Interviewer: What surface of the target does the binder cover?

Designer: A helical face of a DUF3077 domain-containing protein from Rhodanobacteraceae, with aromatic and leucine side chains bordered by glutamates. The binder is a nanobody. Every structure and effect here is predicted, and none comes from measurement.

Interviewer: The target sequence is MSVSKEHQTEGTLCYHADPEATAHALLNEATEWLQFARGLTGLLADLIHEADSVDCRRMALGLEAIGALTNMGVQCAAQAHVRMCWEQASAGGALADGS

The starting nanobody is EVQLVESGGGVVQPGGSLRLSCVASRITISSNVMAWYRQTPGNQRDWLATILPQGFEFYADSVKGRFTVSRDNAKNTVYLQMNSLRPEDTALYYCRDFNHNYWGQGTLVTVSS

Predicted structure:
């Protein structure tokens, strides 16, 4: 992190983050990532129910994709949380006079 | 500068078909989650279809069975094949790169006799 002088390091950021995205926008995006993960979960369940045999390689890829989609959602939610903490600190801090 | 450019829209009769293309420049979309949306005047954009880098595709109920999303990584392009078009499919159609939240400008599809 940019400051190493015993400051607490934020470890989780959204990898495609718009540096000007609001917490609300990040939470909306997190929701969409998670909705895609839910959609893929439903698709895989349907494929299993409809087939007598399951393509294990394709299922493994699907499960890995669900993991990636949920990770993106978690990253966006974590960044939204950081943004909210930053906004609260700015609103409550002594720097409201423009310093 | 990054661009997503949709094309292939036009006027078609009910029951007809169109294929939309979304070409990306300045970014590679082969590892990205790509989606198609549409918008009618006065409404929010409606999600239609998503294609994952691993090749999984899934669709909104309103277009399932009629629309097919596909990807050609060599051309850095995503397609939407639209069959059995209906007047209610008339809309401005958008491509979205979900990893970077980029949108194209849209391509107009009009279904009318």

Numbering runs sequentially along each chain, without an antibody scheme. How do they meet?

Designer: The binder's V33, W47, T50, F58 and F98 surround target F36, and its F56 lies among target L40, L43, L44 and L61. Binder Y37 and R96 make polar contacts with target E32. Each mutant is compared with the reference, the best design so far.

Interviewer: Is binding worse or better with F98→S, in CDR3?

Designer: Better, by prediction, so it becomes the reference. The phenylalanine lay against target E32, W33 and F36, while serine keeps only W33. The pose shifts, with binder V33 trading target F36 for M72, and binder F56 trading L44 and R58 for A65. The smaller residue may allow a better seating, but the contacts give no clear explanation.

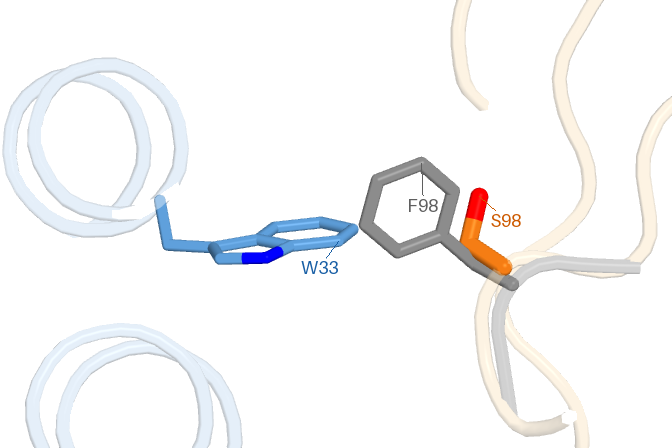
F98→S near target W33, with the old binder laid onto the new pose, the old side chain gray, the new one orange and the target blue. The close-ups each come from a single predicted structure, whose polar contacts are dashed; the text follows the consensus of the predictions, so the two can differ.

Interviewer: Does Q54→T + R96→N make it bind better?

Designer: No, predicted binding is far worse, with no reliable pose. In the reference, Q54 in CDR2 rests on target L61 and A65, and R96 in CDR3 forms a salt bridge with target E29. Neutral asparagine cannot replace that charge, a plausible cause, though the mutations' effects cannot be separated.

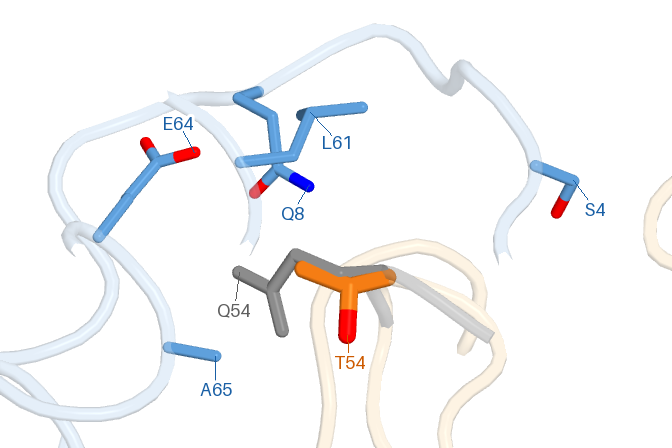
Q54→T laid onto the reference pose, with target S4, Q8, L61, E64 and A65.

Interviewer: Is binding preserved with F58→W, in CDR2?

Designer: Preserved and improved in the model, and we keep it. Phenylalanine touched target F36, whereas tryptophan also reaches G39 and L40. Glycine leaves room on a helix surface, which the broader ring probably fills. The pose shifts again: binder V33, Y37 and F56 recover target F36, E32 and L44 respectively, while V33 leaves M72 and Q54 leaves L61 and A65.

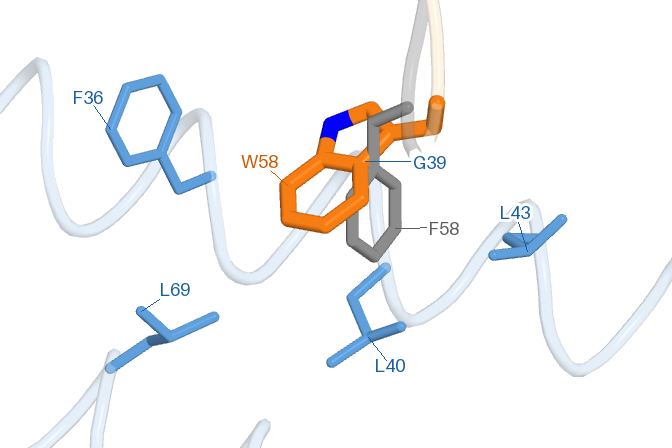
F58→W with target F36, G39, L40, L43 and L69, the old binder laid onto the new pose.

Interviewer: What does S98→G do to affinity?

Designer: It lowers predicted affinity sharply. Serine rests against target W33, which glycine only grazes. Losing the side chain may both uncover that ring and loosen CDR3, so smaller is not always better here.

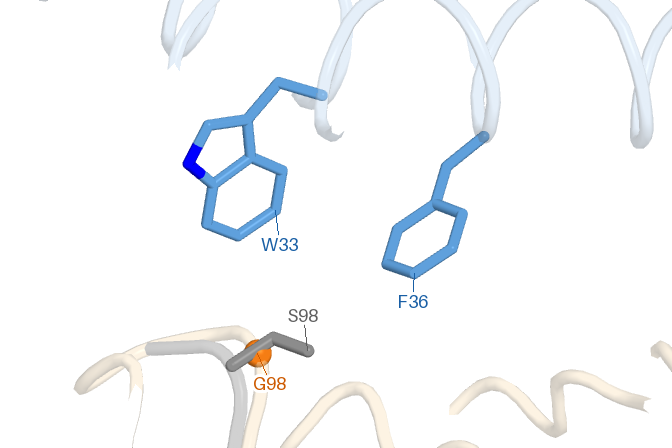
S98→G with target W33 and F36.

Interviewer: How would you describe the impact of V33→R, in CDR1?

Designer: Strongly negative, most likely. Valine sits against target W33 and F36, and with arginine the model finds no convincing pose. A long, charged side chain probably fits poorly against those rings, even with target E32 nearby.

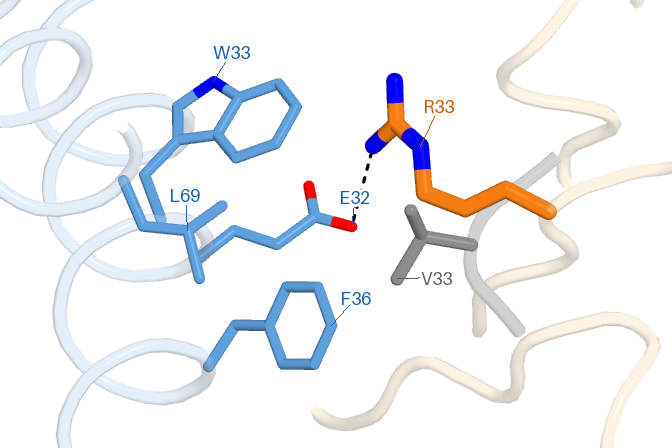
V33→R with target E32, W33, F36 and L69.

Interviewer: Would F56→H, in CDR2, bind any differently from the reference?

Designer: Yes, far more weakly by prediction, and its placement becomes uncertain. Phenylalanine nestles among target L40, L43, L44, R58, L61 and G62. Histidine is smaller and more polar, and that leucine-rich patch presumably offers its ring nitrogens few hydrogen-bond partners.

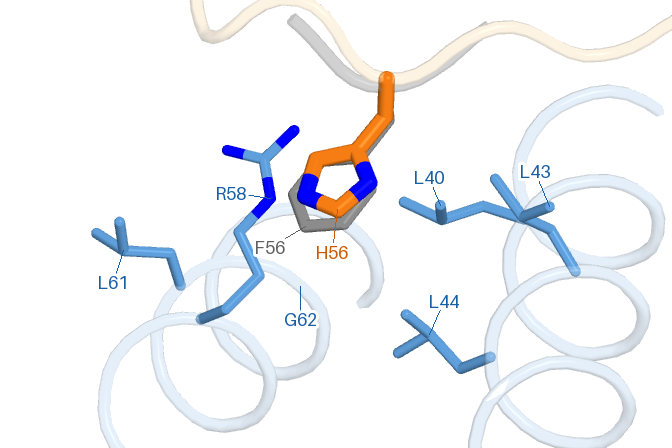
F56→H laid onto the reference pose, with target L40, L43, L44, R58, L61 and G62.

Interviewer: Is binding worse or better with N101→R, in CDR3?

Designer: Much worse, the model says. Asparagine hydrogen-bonds to target E29, while the arginine mutant has no dependable pose. A positive charge near glutamate sounds attractive, but the longer side chain may not fit, or may disturb the loop.

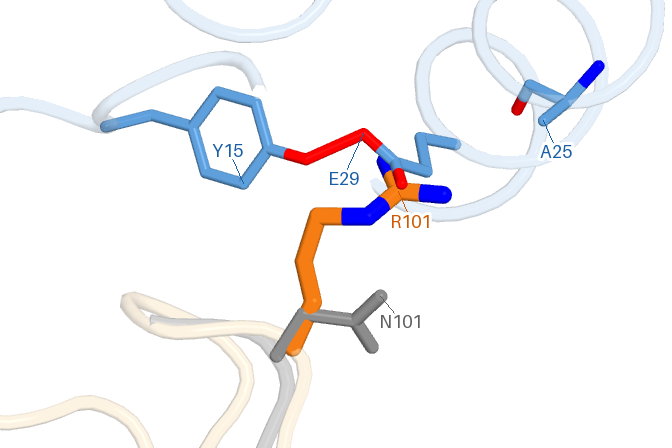
N101→R laid onto the reference pose, with target Y15, A25 and E29.

Interviewer: Does S98→K + H100→S, both in CDR3, improve binding?

Designer: Yes, predicted binding goes up, and both carry forward. Serine at 98 touched only target W33. Lysine lies along W33 and F36 and forms salt bridges with E29 and E32, its carbon chain suiting the rings and its tip the acids. At 100, histidine brushed target H16, and serine makes no lasting contact. Binder A35 also gains target F36, and R96 gains a salt bridge to E29 as N101 loses its bond there. Lysine looks the likelier contributor, but it is never tested alone.

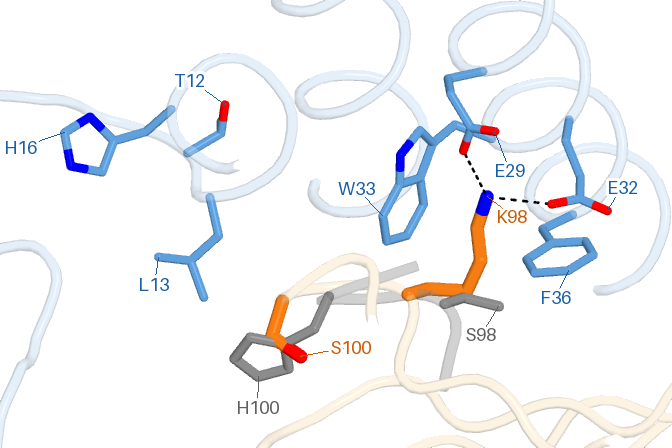
S98→K + H100→S with target T12, L13, H16, E29, E32, W33 and F36.

Interviewer: Is binding preserved with I27→R, in CDR1?

Designer: Yes, essentially preserved in the prediction. Neither residue holds a contact with the target, so the new charge apparently has nothing to act on. The reference keeps isoleucine.

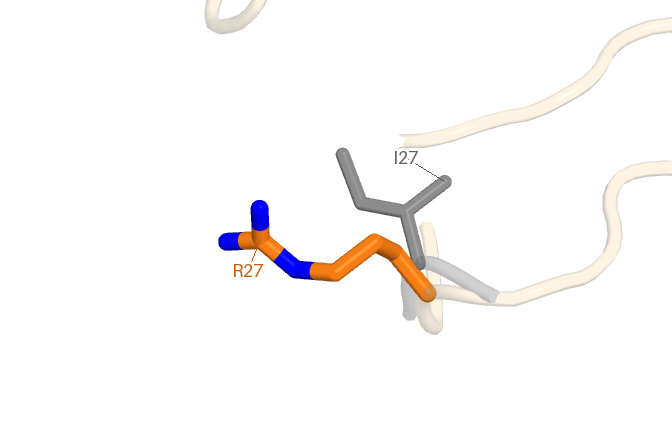
I27→R, with no target residue close enough to draw.

Interviewer: What does E57→S, in CDR2, do to affinity?

Designer: Nothing meaningful; computed affinity holds steady, and glutamate stays. Both residues only skim target L43. Despite lying between binder F56 and W58, this side chain seems to contribute little.

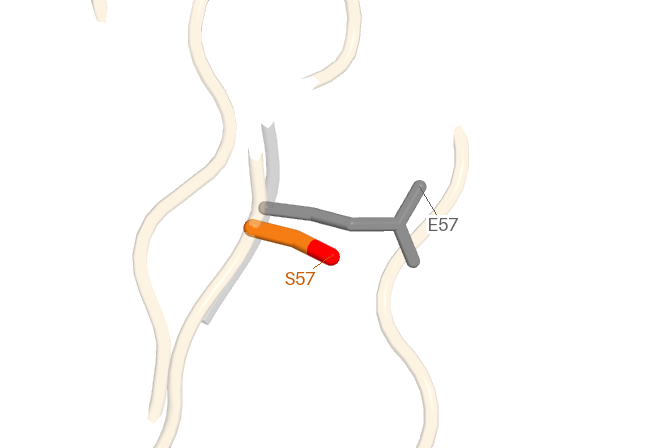
E57→S, with no target residue near enough to show.

Interviewer: What is the impact of S31→T, in CDR1?

Designer: Negligible, most likely, so serine remains. Neither residue engages the target consistently, which probably leaves the extra methyl group nothing to bury itself against.

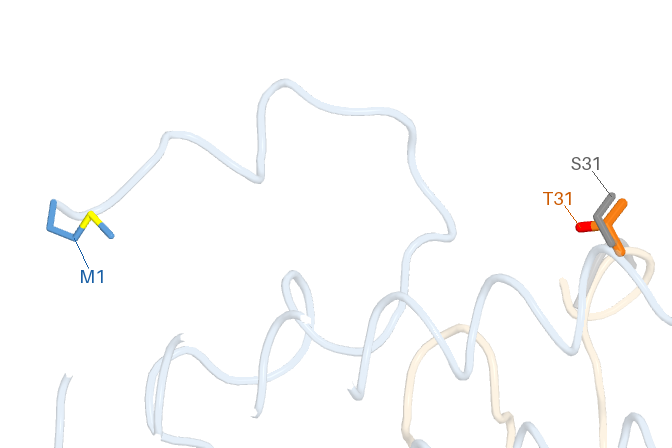
S31→T with target M1.

Interviewer: Would T50→V + S100→T bind any differently?

Designer: No, about the same by prediction, and neither is kept. At 50 in CDR2, valine meets target F36 as the similarly shaped threonine does, suggesting the hydroxyl is dispensable. Position 100 still has no stable contact, and binder A35 loses F36 at no apparent net cost.

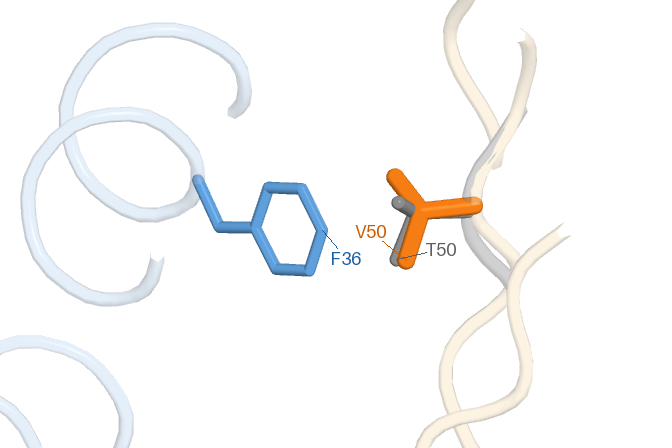
T50→V with target F36.

Interviewer: Is binding worse or better with Q54→V?

Designer: Neither; the prediction is about unchanged, and glutamine stays. Q54 has a backbone hydrogen bond to target R58, while valine just brushes A65. Binder G55 takes up a backbone bond to R58, and binder W58 reaches target L43, perhaps compensating. This tolerance hints that R96→N caused the earlier loss with Q54→T, though the substitution and reference differ.

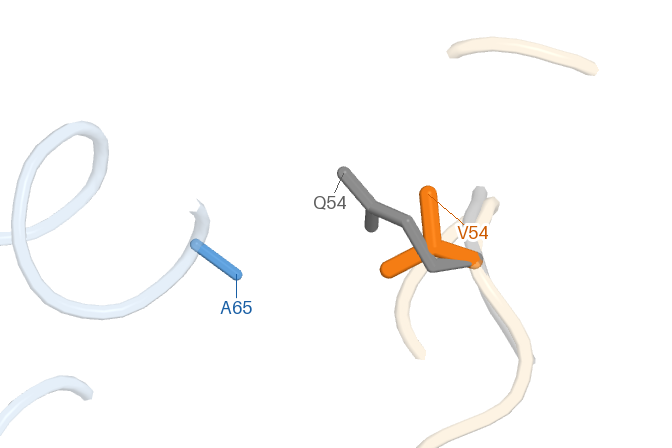
Q54→V with target A65.

Interviewer: Does W58→F make it bind better?

Designer: No, it is predicted to bind worse. Phenylalanine retains target F36 and L40 but gives up G39, and binder A35 loses F36. This reversal supports the idea that tryptophan's larger ring fills the space over G39.

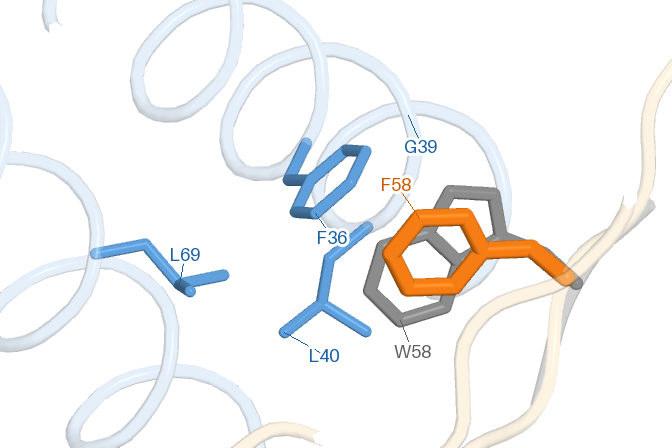
W58→F with target F36, G39, L40 and L69.

Interviewer: Is binding preserved with G55→Y, in CDR2?

Designer: Yes, essentially preserved in the model, and glycine stays. Tyrosine, like glycine, has only a glancing contact with target R58, so the ring seems to find no useful surface.

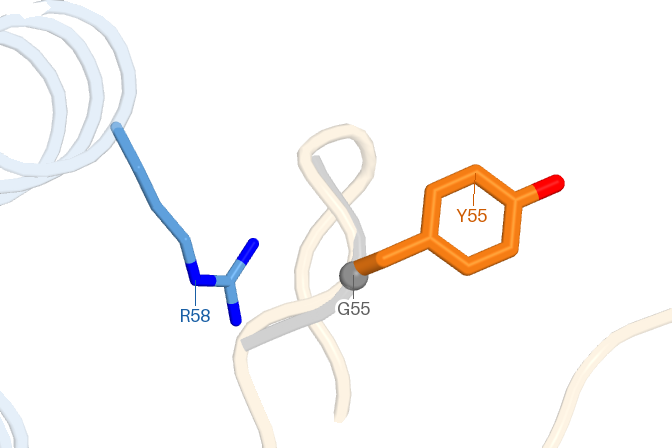
G55→Y with target R58.

Interviewer: What does G55→A do to affinity?

Designer: Predicted affinity hardly moves, so the reference stands. Glycine's faint contact with target R58 becomes a backbone hydrogen bond with alanine. An extra bond need not help, perhaps because water competes for it at the interface's edge.

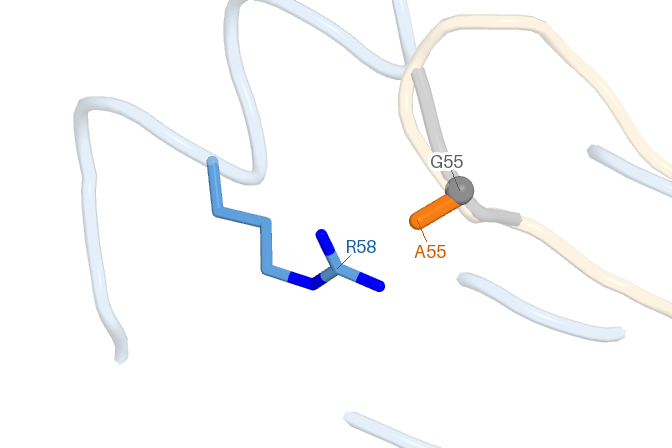
G55→A with target R58.

Interviewer: Which design is best overall?

Designer: The one carrying F58→W + F98→K + H100→S relative to the start. It is predicted to bind far better than the starting nanobody, with a confidently modelled interface.

Its sequence is EVQLVESGGGVVQPGGSLRLSCVASRITISSNVMAWYRQTPGNQRDWLATILPQGFEWYADSVKGRFTVSRDNAKNTVYLQMNSLRPEDTALYYCRDKNSNYWGQGTLVTVSS

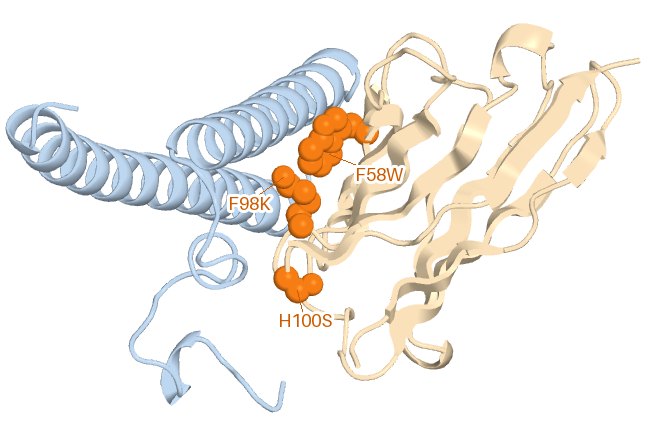
The final complex, with the target pale blue, the binder pale orange and side chains that differ from the start as orange spheres.

Interviewer: So what does this target want from a binder?

Designer: The predictions favor hydrophobic cover with positive charge beside it. On the binder, that means phenylalanine at 56 for the target's leucine patch, tryptophan at 58 over target F36, G39 and L40, and compact valine at 33 against target W33 and F36. Binder R96 and K98 pair with target E29 and E32, with the lysine also covering the aromatic rings. Binder Y37 bonds to E32, while A35, W47, T50 and L52 complete the nonpolar contact.

They disfavor histidine at binder position 56, the smaller phenylalanine ring at 58, glycine at 98, arginine at 33 or 101, and possibly losing the charge at 96. Binder positions 27, 31, 50, 54, 55, 57 and 100 appear to leave room for variation.